Biochemist: What is the target?

Structural biologist: It is a HIT (histidine triad) domain-containing protein from the Terrabacteria group. The site lies along the helix near the C-terminus of the sequence shown, together with nearby loops.

Biochemist: The binder is a 63-residue minibinder, and these are the sequences.

Target: MPDECSLCHPDLAPKLMTSEAWMLILNHNQNLLGKCFLALNRHLEAVTALTTEEWLDLQVHLRRATDMLISAFQPDHFNYAFLQNQDRHVHLHIMPRYAAPRTFGGSTFIDPDYPSHYAVPAPVHRLPTGQFAALAGYLQQRLQ

Starting binder: NNLTIEEKVDELFEEVKEYYEEGDDEGAEKIYEKFLKKNKKNYSTALQIIAKVFEKLEENDLI

Backbone model:
């Protein structure tokens, strides 16, 4: 239902950037440091119904998002997934993967399953509000 | 609400800095939570303001 879809009401989401077709949103669960997703600017539930223009815009902005994460944290690998199990609105998960720990804001972030499949369900690592905001700002500064 | 972003940053910084000076990080976090609740319709902007407060805290060696 579009009215109940949180991604259709993005003013309430921690947006890092927007493009013509996509929004880059930082995940509240930071079990993988910098984990974020690109959500489509319109309600669509089938990835195969994306237009050519939407795919091309995704290509450009996925590159920007991964360059941001490389600049910020030098991840060793990336996983990408369209899953949409709970939220059917099209969004592409961007999961940076780490061979060694990273530190941000006094917290340590470990990818314990690297290089194997990321954990499902994701273990929970929620940052305190101020630290989450600091992470979002740090990433935004690297979106060039 | 008529304040510029920089004025909101300065106001929030002044509100939280005493908590950090006393080592009360949890108290500061409650202030940030209240700030986000008051600014729910402008959530991304509110996060940016908090992020700028953290920059000021670092510049002042409070974190």
């Amino acid at each position: 239902m579009p009215d109940e879809c949180s991604l259709c009401h993005p003013d309430l989401a921690p947006k890092l950037m927007t493009s013509e077709a996509w929004m880059l949103i930082l995940n509240h669960n930071q079990n993988l440091l910098g984990k974020c997703f690109l959500a489509l600017n319109r309600h669509l539930e089938a990835v195969t119904a994306l237009t050519t223009e939407e795919w091309l815009d995704l290509q450009v902005h996925l590159r920007r998002a991964t360059d941001m994460l490389i600049s910020a944290f030098q991840p060793d690998h990336f996983n990408y997934a369209f899953l949409q199990n709970q939220d059917r609105h099209v969004h592409l998960h961007i999961m940076p993967r780490y061979a060694a720990p990273r530190t941000f804001g006094g917290s340590t972030f470990i990818d314990p399953d690297y290089p194997s499949h990321y954990a499902v369900p994701a273990p929970v690592h929620r940052l305190p509000t101020g630290q989450f905001a600091a992470l979002a700002g740090y990433l935004q500064q690297r979106l060039q | 609400n008529n304040l510029t972003i920089e004025e909101k940053v300065d106001e929030l910084f002044e509100e939280v800095k005493e908590y950090y000076e006393e080592g009360d990080d949890e108290g500061a976090e409650k202030i940030y939570e209240k700030f986000l609740k008051k600014n729910k319709k402008n959530y991304s902007t509110a996060l940016q303001i908090i992020a700028k407060v953290f920059e000021k805290l670092e510049e002042n060696d409070l974190i």

How do they meet?

Structural biologist: All structures and binding effects here are inferred by computation, not observed. The binder's second helix brings Glu29, Tyr32 and Leu36 to the target's Pro128 to Gly130 stretch. Its third helix lays Leu47, Ile50 and Phe54 along the target helix, while its Tyr43 and Ser44 reach the target's Leu12 to Lys15 segment.

Biochemist: What does S44Y do in the binder's third helix?

Structural biologist: Predicted affinity rises sharply. Ser44 hydrogen-bonds to the backbone of target Ala13 and Lys15, whereas the larger Tyr44 rests against target Lys15 and Gln140. The whole pose shifts: binder Glu29 gains a hydrogen bond to the target's Gln131 backbone, and binder Glu33 replaces Tyr32 and Leu36 against target Thr129. The benefit may come from this repositioning as much as from the ring. The mutation is kept, and each mutant is built on and compared with the best design so far.

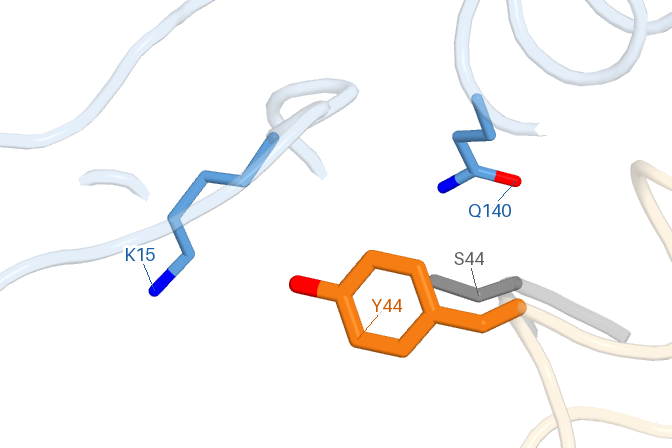
S44Y beside target Lys15 and Gln140, with the old binder laid onto the new pose, the old side chain gray, the new one orange and target residues blue. Here and below, any dashes link polar atoms that lie close in one sampled model; the text goes by what most predictions agree on, which may be fewer bonds.

Biochemist: And I50V, in the same helix?

Structural biologist: Predicted affinity rises, and this mutation stays too. Ile50 touches target Ala133 and Ala134; Val50 keeps both and adds Gly130, while binder Leu36 reaches target Ala133. Glycine and alanine make a flat surface, so removing a carbon plausibly lets the helices sit closer.

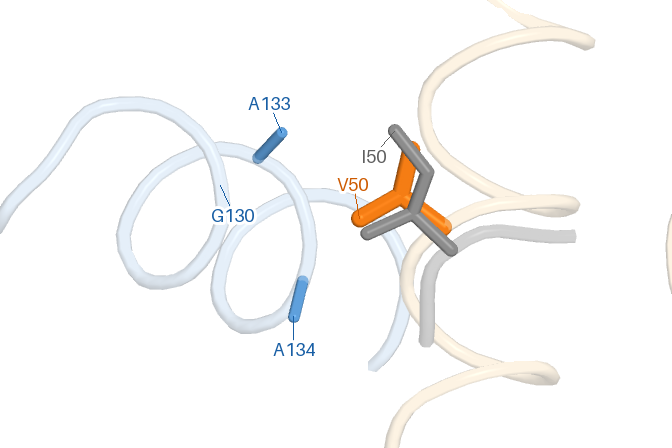
I50V with target Gly130, Ala133 and Ala134.

Biochemist: What about L47Q, which makes a hydrophobic side chain polar?

Structural biologist: It raises predicted affinity. Leu47 lies against target Ala133, Ala136 and Gln140. Gln47 gives up Ala136 but keeps Ala133 and hydrogen-bonds to Gln140. Glutamine seems suited to this mixed surface, with methylenes for the alanine and an amide for the polar neighbour. It joins the best design so far.

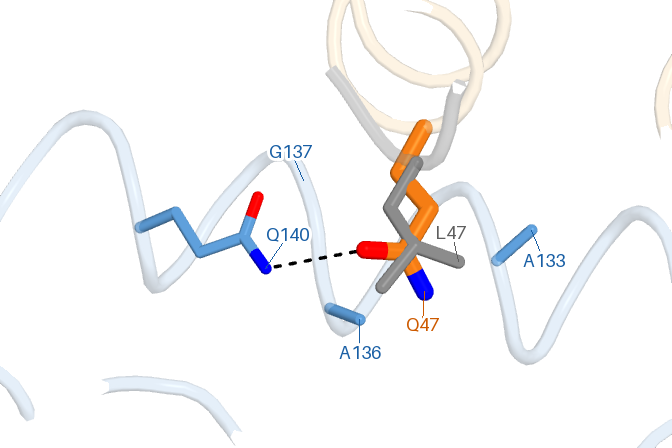
L47Q with target Ala133, Ala136, Gly137 and Gln140.

Biochemist: How do A51V and F54Q fare together?

Structural biologist: Predicted affinity falls steeply, so both are dropped. Binder Ala51 sits against target Ala134 and Gly137, and binder Phe54 covers target Gly105, Gly130, Gln131 and Ala134. The mutant has no reliable pose. Valine may crowd a tight spot, or glutamine may be a poor substitute for the flat ring, but the pair cannot separate these explanations.

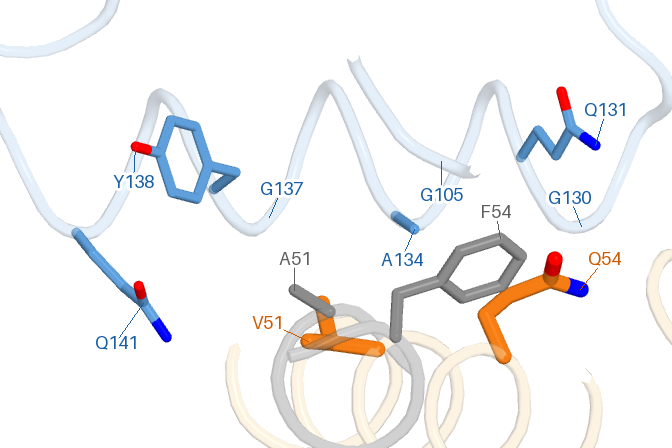
A51V and F54Q with target Gly105, Gly130, Gln131, Ala134, Gly137, Tyr138 and Gln141.

Biochemist: What happens with E33R and F54T?

Structural biologist: There is a large fall in predicted affinity, and neither is kept. Binder Glu33 normally touches target Thr129, but this mutant cannot be placed with confidence. Threonine is too small to cover the ring's patch, and arginine reverses a charge at the interface. Losing Phe54 is common to both pairs, which makes it a suspect without isolating it.

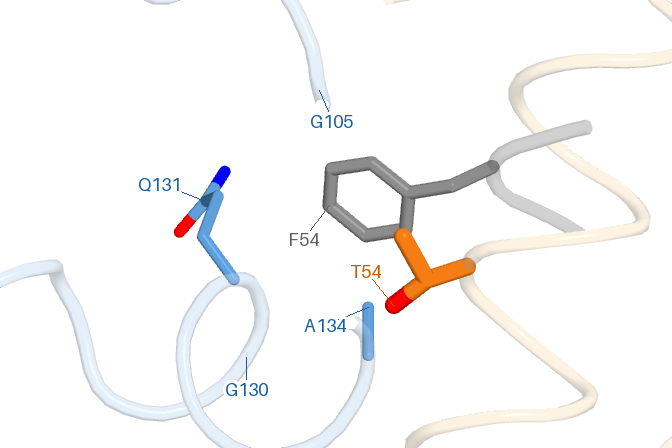
F54T with target Gly105, Gly130, Gln131 and Ala134.

Biochemist: And Y32H combined with Q48H?

Structural biologist: Predicted affinity drops far below that of the best design so far. His32 still touches target Gly130, as Tyr32 does. Gln48, though, contacts target Gly137 and Gln141 and hydrogen-bonds to Gln140, Gln141 and the Gly137 backbone, while His48 holds only Gln141. A rigid ring probably cannot match the flexible amide's reach, although either mutation could contribute. Both are discarded.

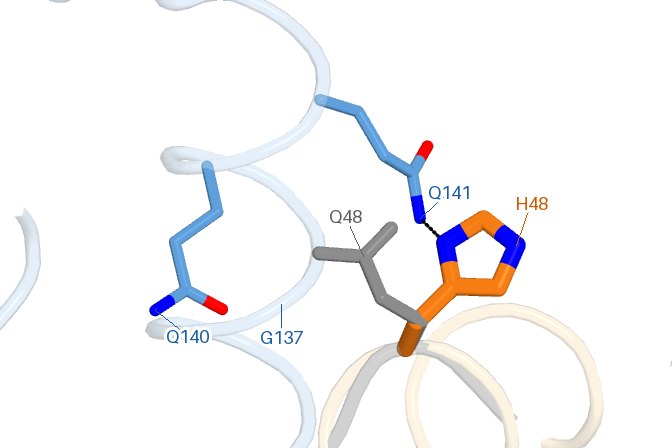
Q48H with target Gly137, Gln140 and Gln141.

Biochemist: What comes of E26A with Y32F, both in the second helix?

Structural biologist: Predicted affinity is about the same, and they are not carried forward. Position 26 has no steady target contact with either side chain. Phe32 meets target Gly130 as Tyr32 does, and binder Leu36 picks up target Thr129. The tyrosine hydroxyl appears dispensable.

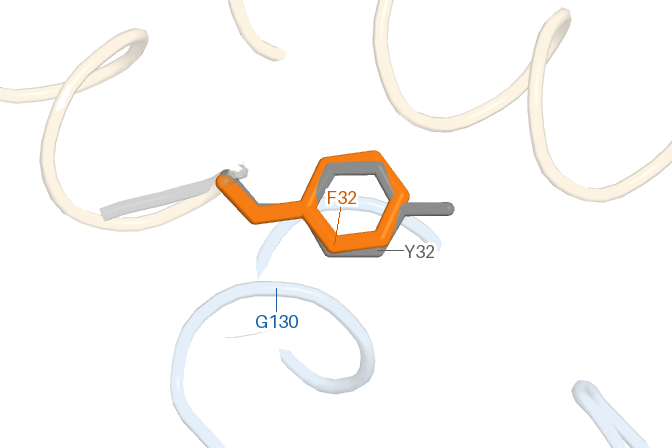
Y32F with target Gly130.

Biochemist: What does L36H do, further along that helix?

Structural biologist: It makes predicted affinity fall heavily. Leu36 rests on target Ala133, whereas His36 only grazes target Thr129, and binder Glu29 loses its side-on contact with target Gly130. New contacts from binder Tyr43 and Gln47 do not compensate. A polar ring is probably a poor partner for an alanine methyl group, so leucine stays.

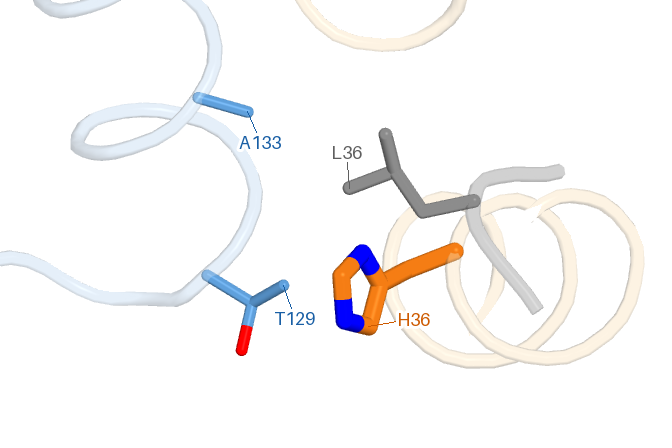
L36H with target Thr129 and Ala133.

Biochemist: How about Y19F in the first helix?

Structural biologist: Predicted affinity holds level. Neither ring makes lasting contact with the target, so the hydroxyl has no evident role in the interface. The binder keeps Tyr19.

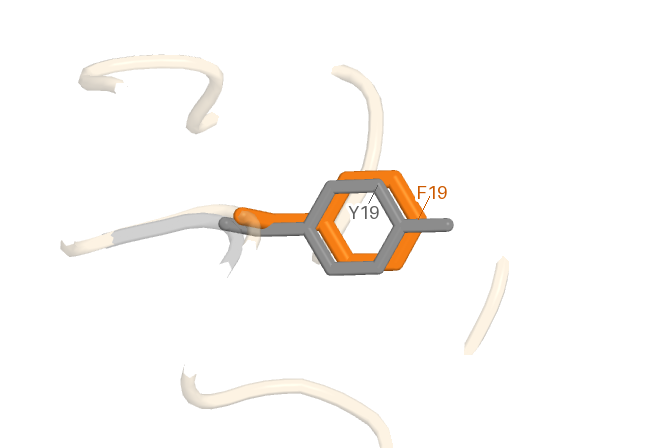
Y19F, with no target residue near enough to draw.

Biochemist: K38E reverses a charge in the second helix. What follows?

Structural biologist: There is no real change in predicted affinity. Neither lysine nor glutamate engages the target from here, and the mutation is left out.

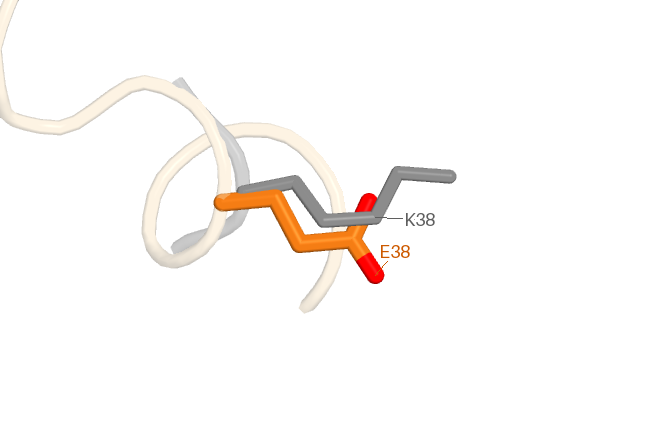
K38E, with no target residue within drawing range.

Biochemist: And N1S, at the binder's N-terminus?

Structural biologist: Predicted affinity stays much as it is. This loop residue has no stable target partner with either small polar side chain, and Asn1 remains.

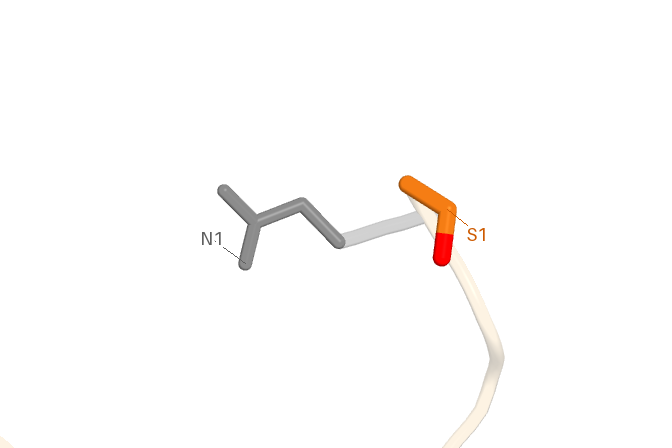
N1S, with no target residue close enough to show.

Biochemist: What is the effect of V50Y?

Structural biologist: Predicted affinity falls a long way. Val50 fits against target Gly130 and Ala134, but with tyrosine no dependable pose emerges. Valine outdoes both isoleucine and tyrosine, which suggests there is little room between the helices here. Val50 is retained.

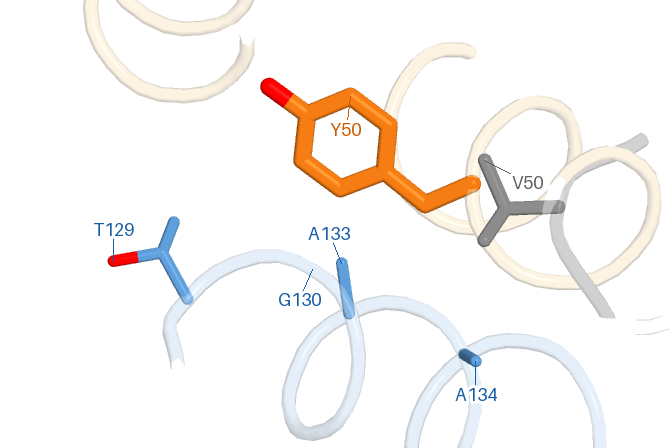
V50Y with target Thr129, Gly130, Ala133 and Ala134.

Biochemist: What about E15Q together with I49V?

Structural biologist: They leave predicted affinity essentially unchanged. Neither binder position contacts the target steadily, before or after. Position 49 adjoins the sensitive Val50, but successive residues point in different directions around a helix. Neither mutation is adopted.

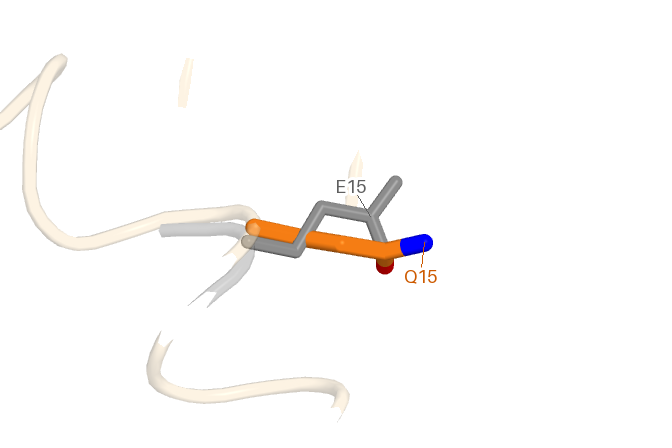
E15Q, with no target residue near enough to appear.

Biochemist: How does Y44S fare alongside D61G?

Structural biologist: Predicted affinity rises, and both are kept. Tyr44 at this stage lies against target Lys15 and hydrogen-bonds to its backbone. Ser44 instead hydrogen-bonds to target Gln140, which binder Gln48 now also leans against. Position 61, in a loop, has no steady target contact either way, but its share cannot be separated out.

Serine is the starting residue, yet it now has a different partner. Perhaps, with Val50 and Gln47 in place, the shifted pose no longer needs tyrosine and a short hydroxyl side chain can reach Gln140.

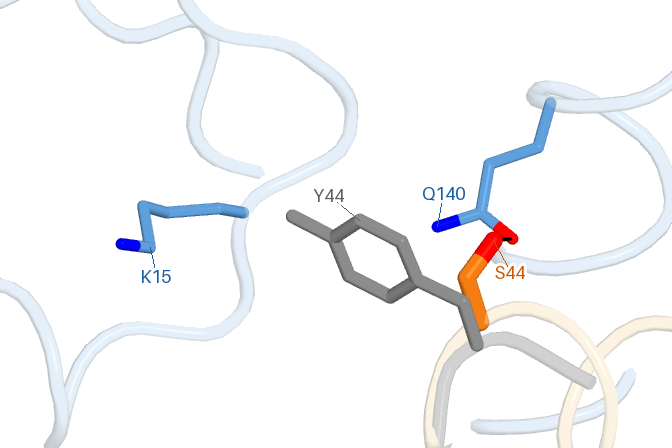
Y44S with target Lys15 and Gln140.

Biochemist: What happens with E29R in the second helix?

Structural biologist: Predicted affinity falls sharply, so Glu29 stays. It nestles against target Pro128 and Gly130 and hydrogen-bonds to the backbone of Thr129, Gly130 and Gln131. Arg29 merely brushes Thr129. The first turn of a helix exposes backbone NH groups and carries a partial positive charge, which suits a carboxylate. Arginine, a positively charged donor, presumably cannot cap it that way.

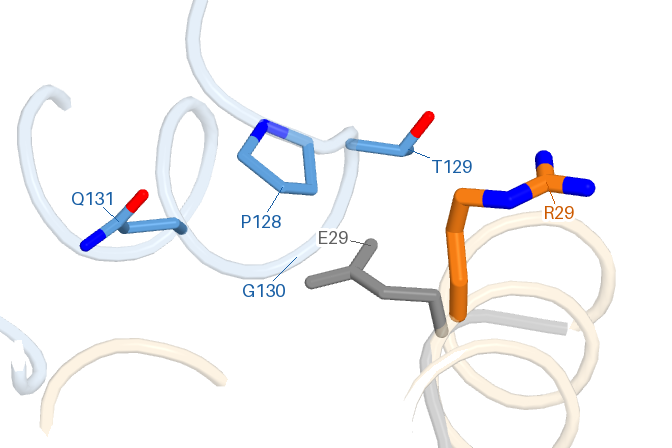
E29R with target Pro128, Thr129, Gly130 and Gln131.

Biochemist: And E26A by itself?

Structural biologist: Predicted affinity hardly moves, and it is not kept. Neither side chain holds a target contact. Beside the Glu29 result, this suggests that the placement of a carboxylate matters more than the binder's overall charge.

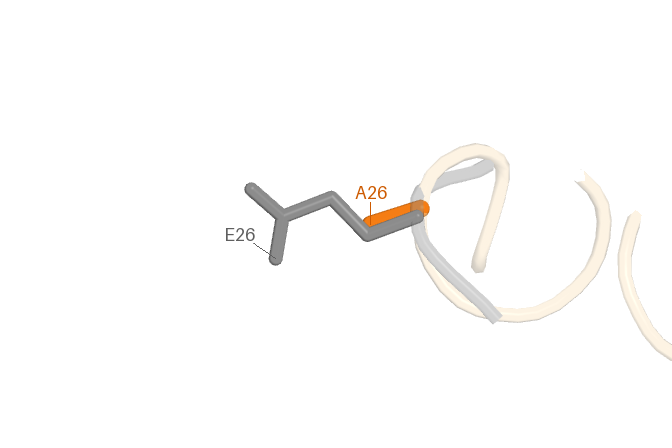
E26A, with no target residue close enough to draw.

Biochemist: What does K34E do?

Structural biologist: The mutant has about the same predicted affinity as the best design so far. Position 34 makes no consistent target contact with either charge, so Lys34 remains.

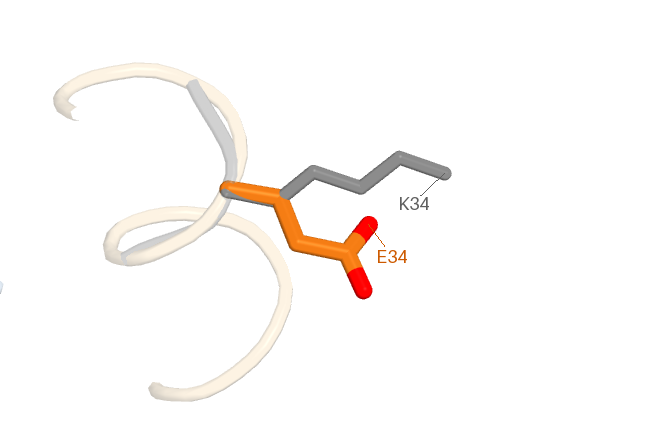
K34E, with no target residue in range to show.

Biochemist: How about L36K?

Structural biologist: It brings a steep fall in predicted affinity and is dropped. Leucine's contact with target Ala133 gives way to a glancing touch on Thr129. Binder Glu29 loses its hydrogen bond to the target's Gln131 backbone, and binder Gln48 slips off target Gly137, although Gln47 and Val50 gain contacts. As with histidine, a polar replacement seems to unsettle the interface beyond its own position.

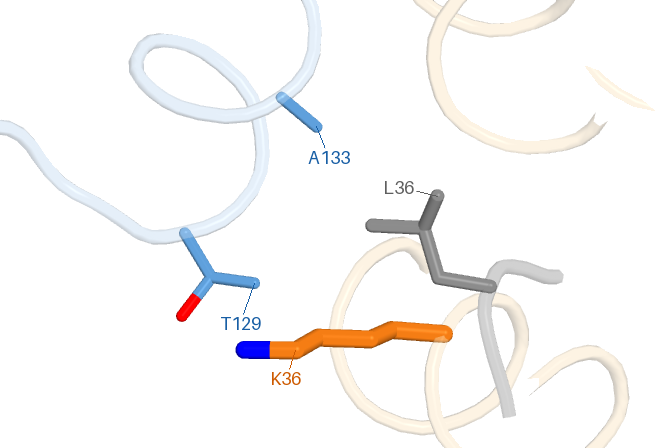
L36K with target Thr129 and Ala133.

Biochemist: And A51G in the third helix?

Structural biologist: Predicted affinity falls greatly. Ala51 tucks its methyl group against target Ala134, Gly137 and Tyr138, while Gly51 scarcely reaches Ala134. Binder Gln48 and Lys52 make new contacts with target Gln141, and Glu55 with Tyr138, without making up the loss. Glycine probably leaves a gap and may also loosen the helix, so alanine is kept.

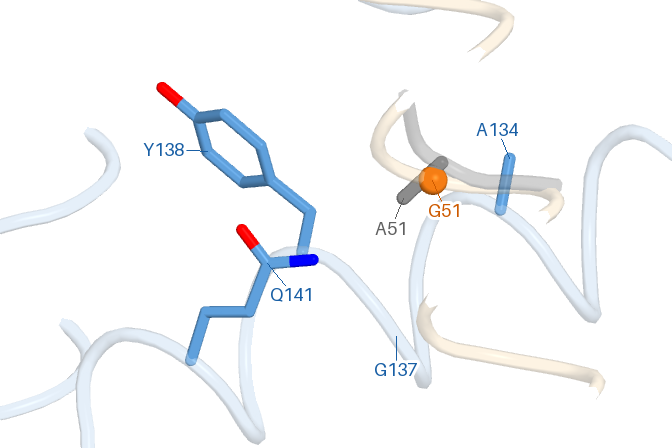
A51G with target Ala134, Gly137, Tyr138 and Gln141.

Biochemist: Which design is best overall?

Structural biologist: The one formed when Y44S and D61G are added. It differs from the start by L47Q, I50V and D61G, with position 44 back to serine. Its predicted affinity is far above the starting design's, and its interface is modelled with confidence.

Final binder: NNLTIEEKVDELFEEVKEYYEEGDDEGAEKIYEKFLKKNKKNYSTAQQIVAKVFEKLEENGLI

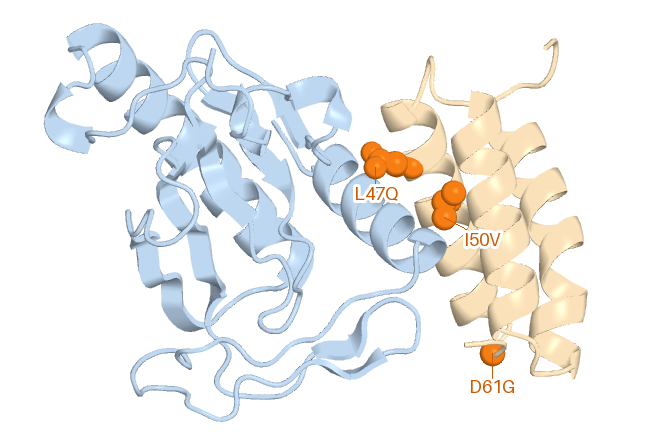
The final complex, with the target pale blue, the binder pale orange and side chains that differ from the start as orange spheres.

Biochemist: What does this target want from a binder?

Structural biologist: The predictions favor a carboxylate at binder position 29 to cap the start of the target helix. Along that helix's flat glycine and alanine face, they favor closely fitted nonpolar side chains: Leu36 against target Ala133, compact Val50 against Ala134, and Ala51 against Ala134, Gly137 and Tyr138. A ring at binder position 32, tyrosine or phenylalanine, covers target Gly130. Binder Phe54 looks worth preserving over the neighbouring patch, though it is only ever replaced alongside another mutation.

Toward target Gln140 and Gln141, the predictions favor polar partners. Binder Gln47 has the clearest support, Ser44 and Gln48 are backed by paired mutations, and the preference at position 44 seems to depend on its surroundings.

They disfavor arginine at binder position 29, histidine or lysine at 36, a bulky ring at 50 and glycine at 51. Mutations confined to positions away from the interface make little difference to predicted affinity.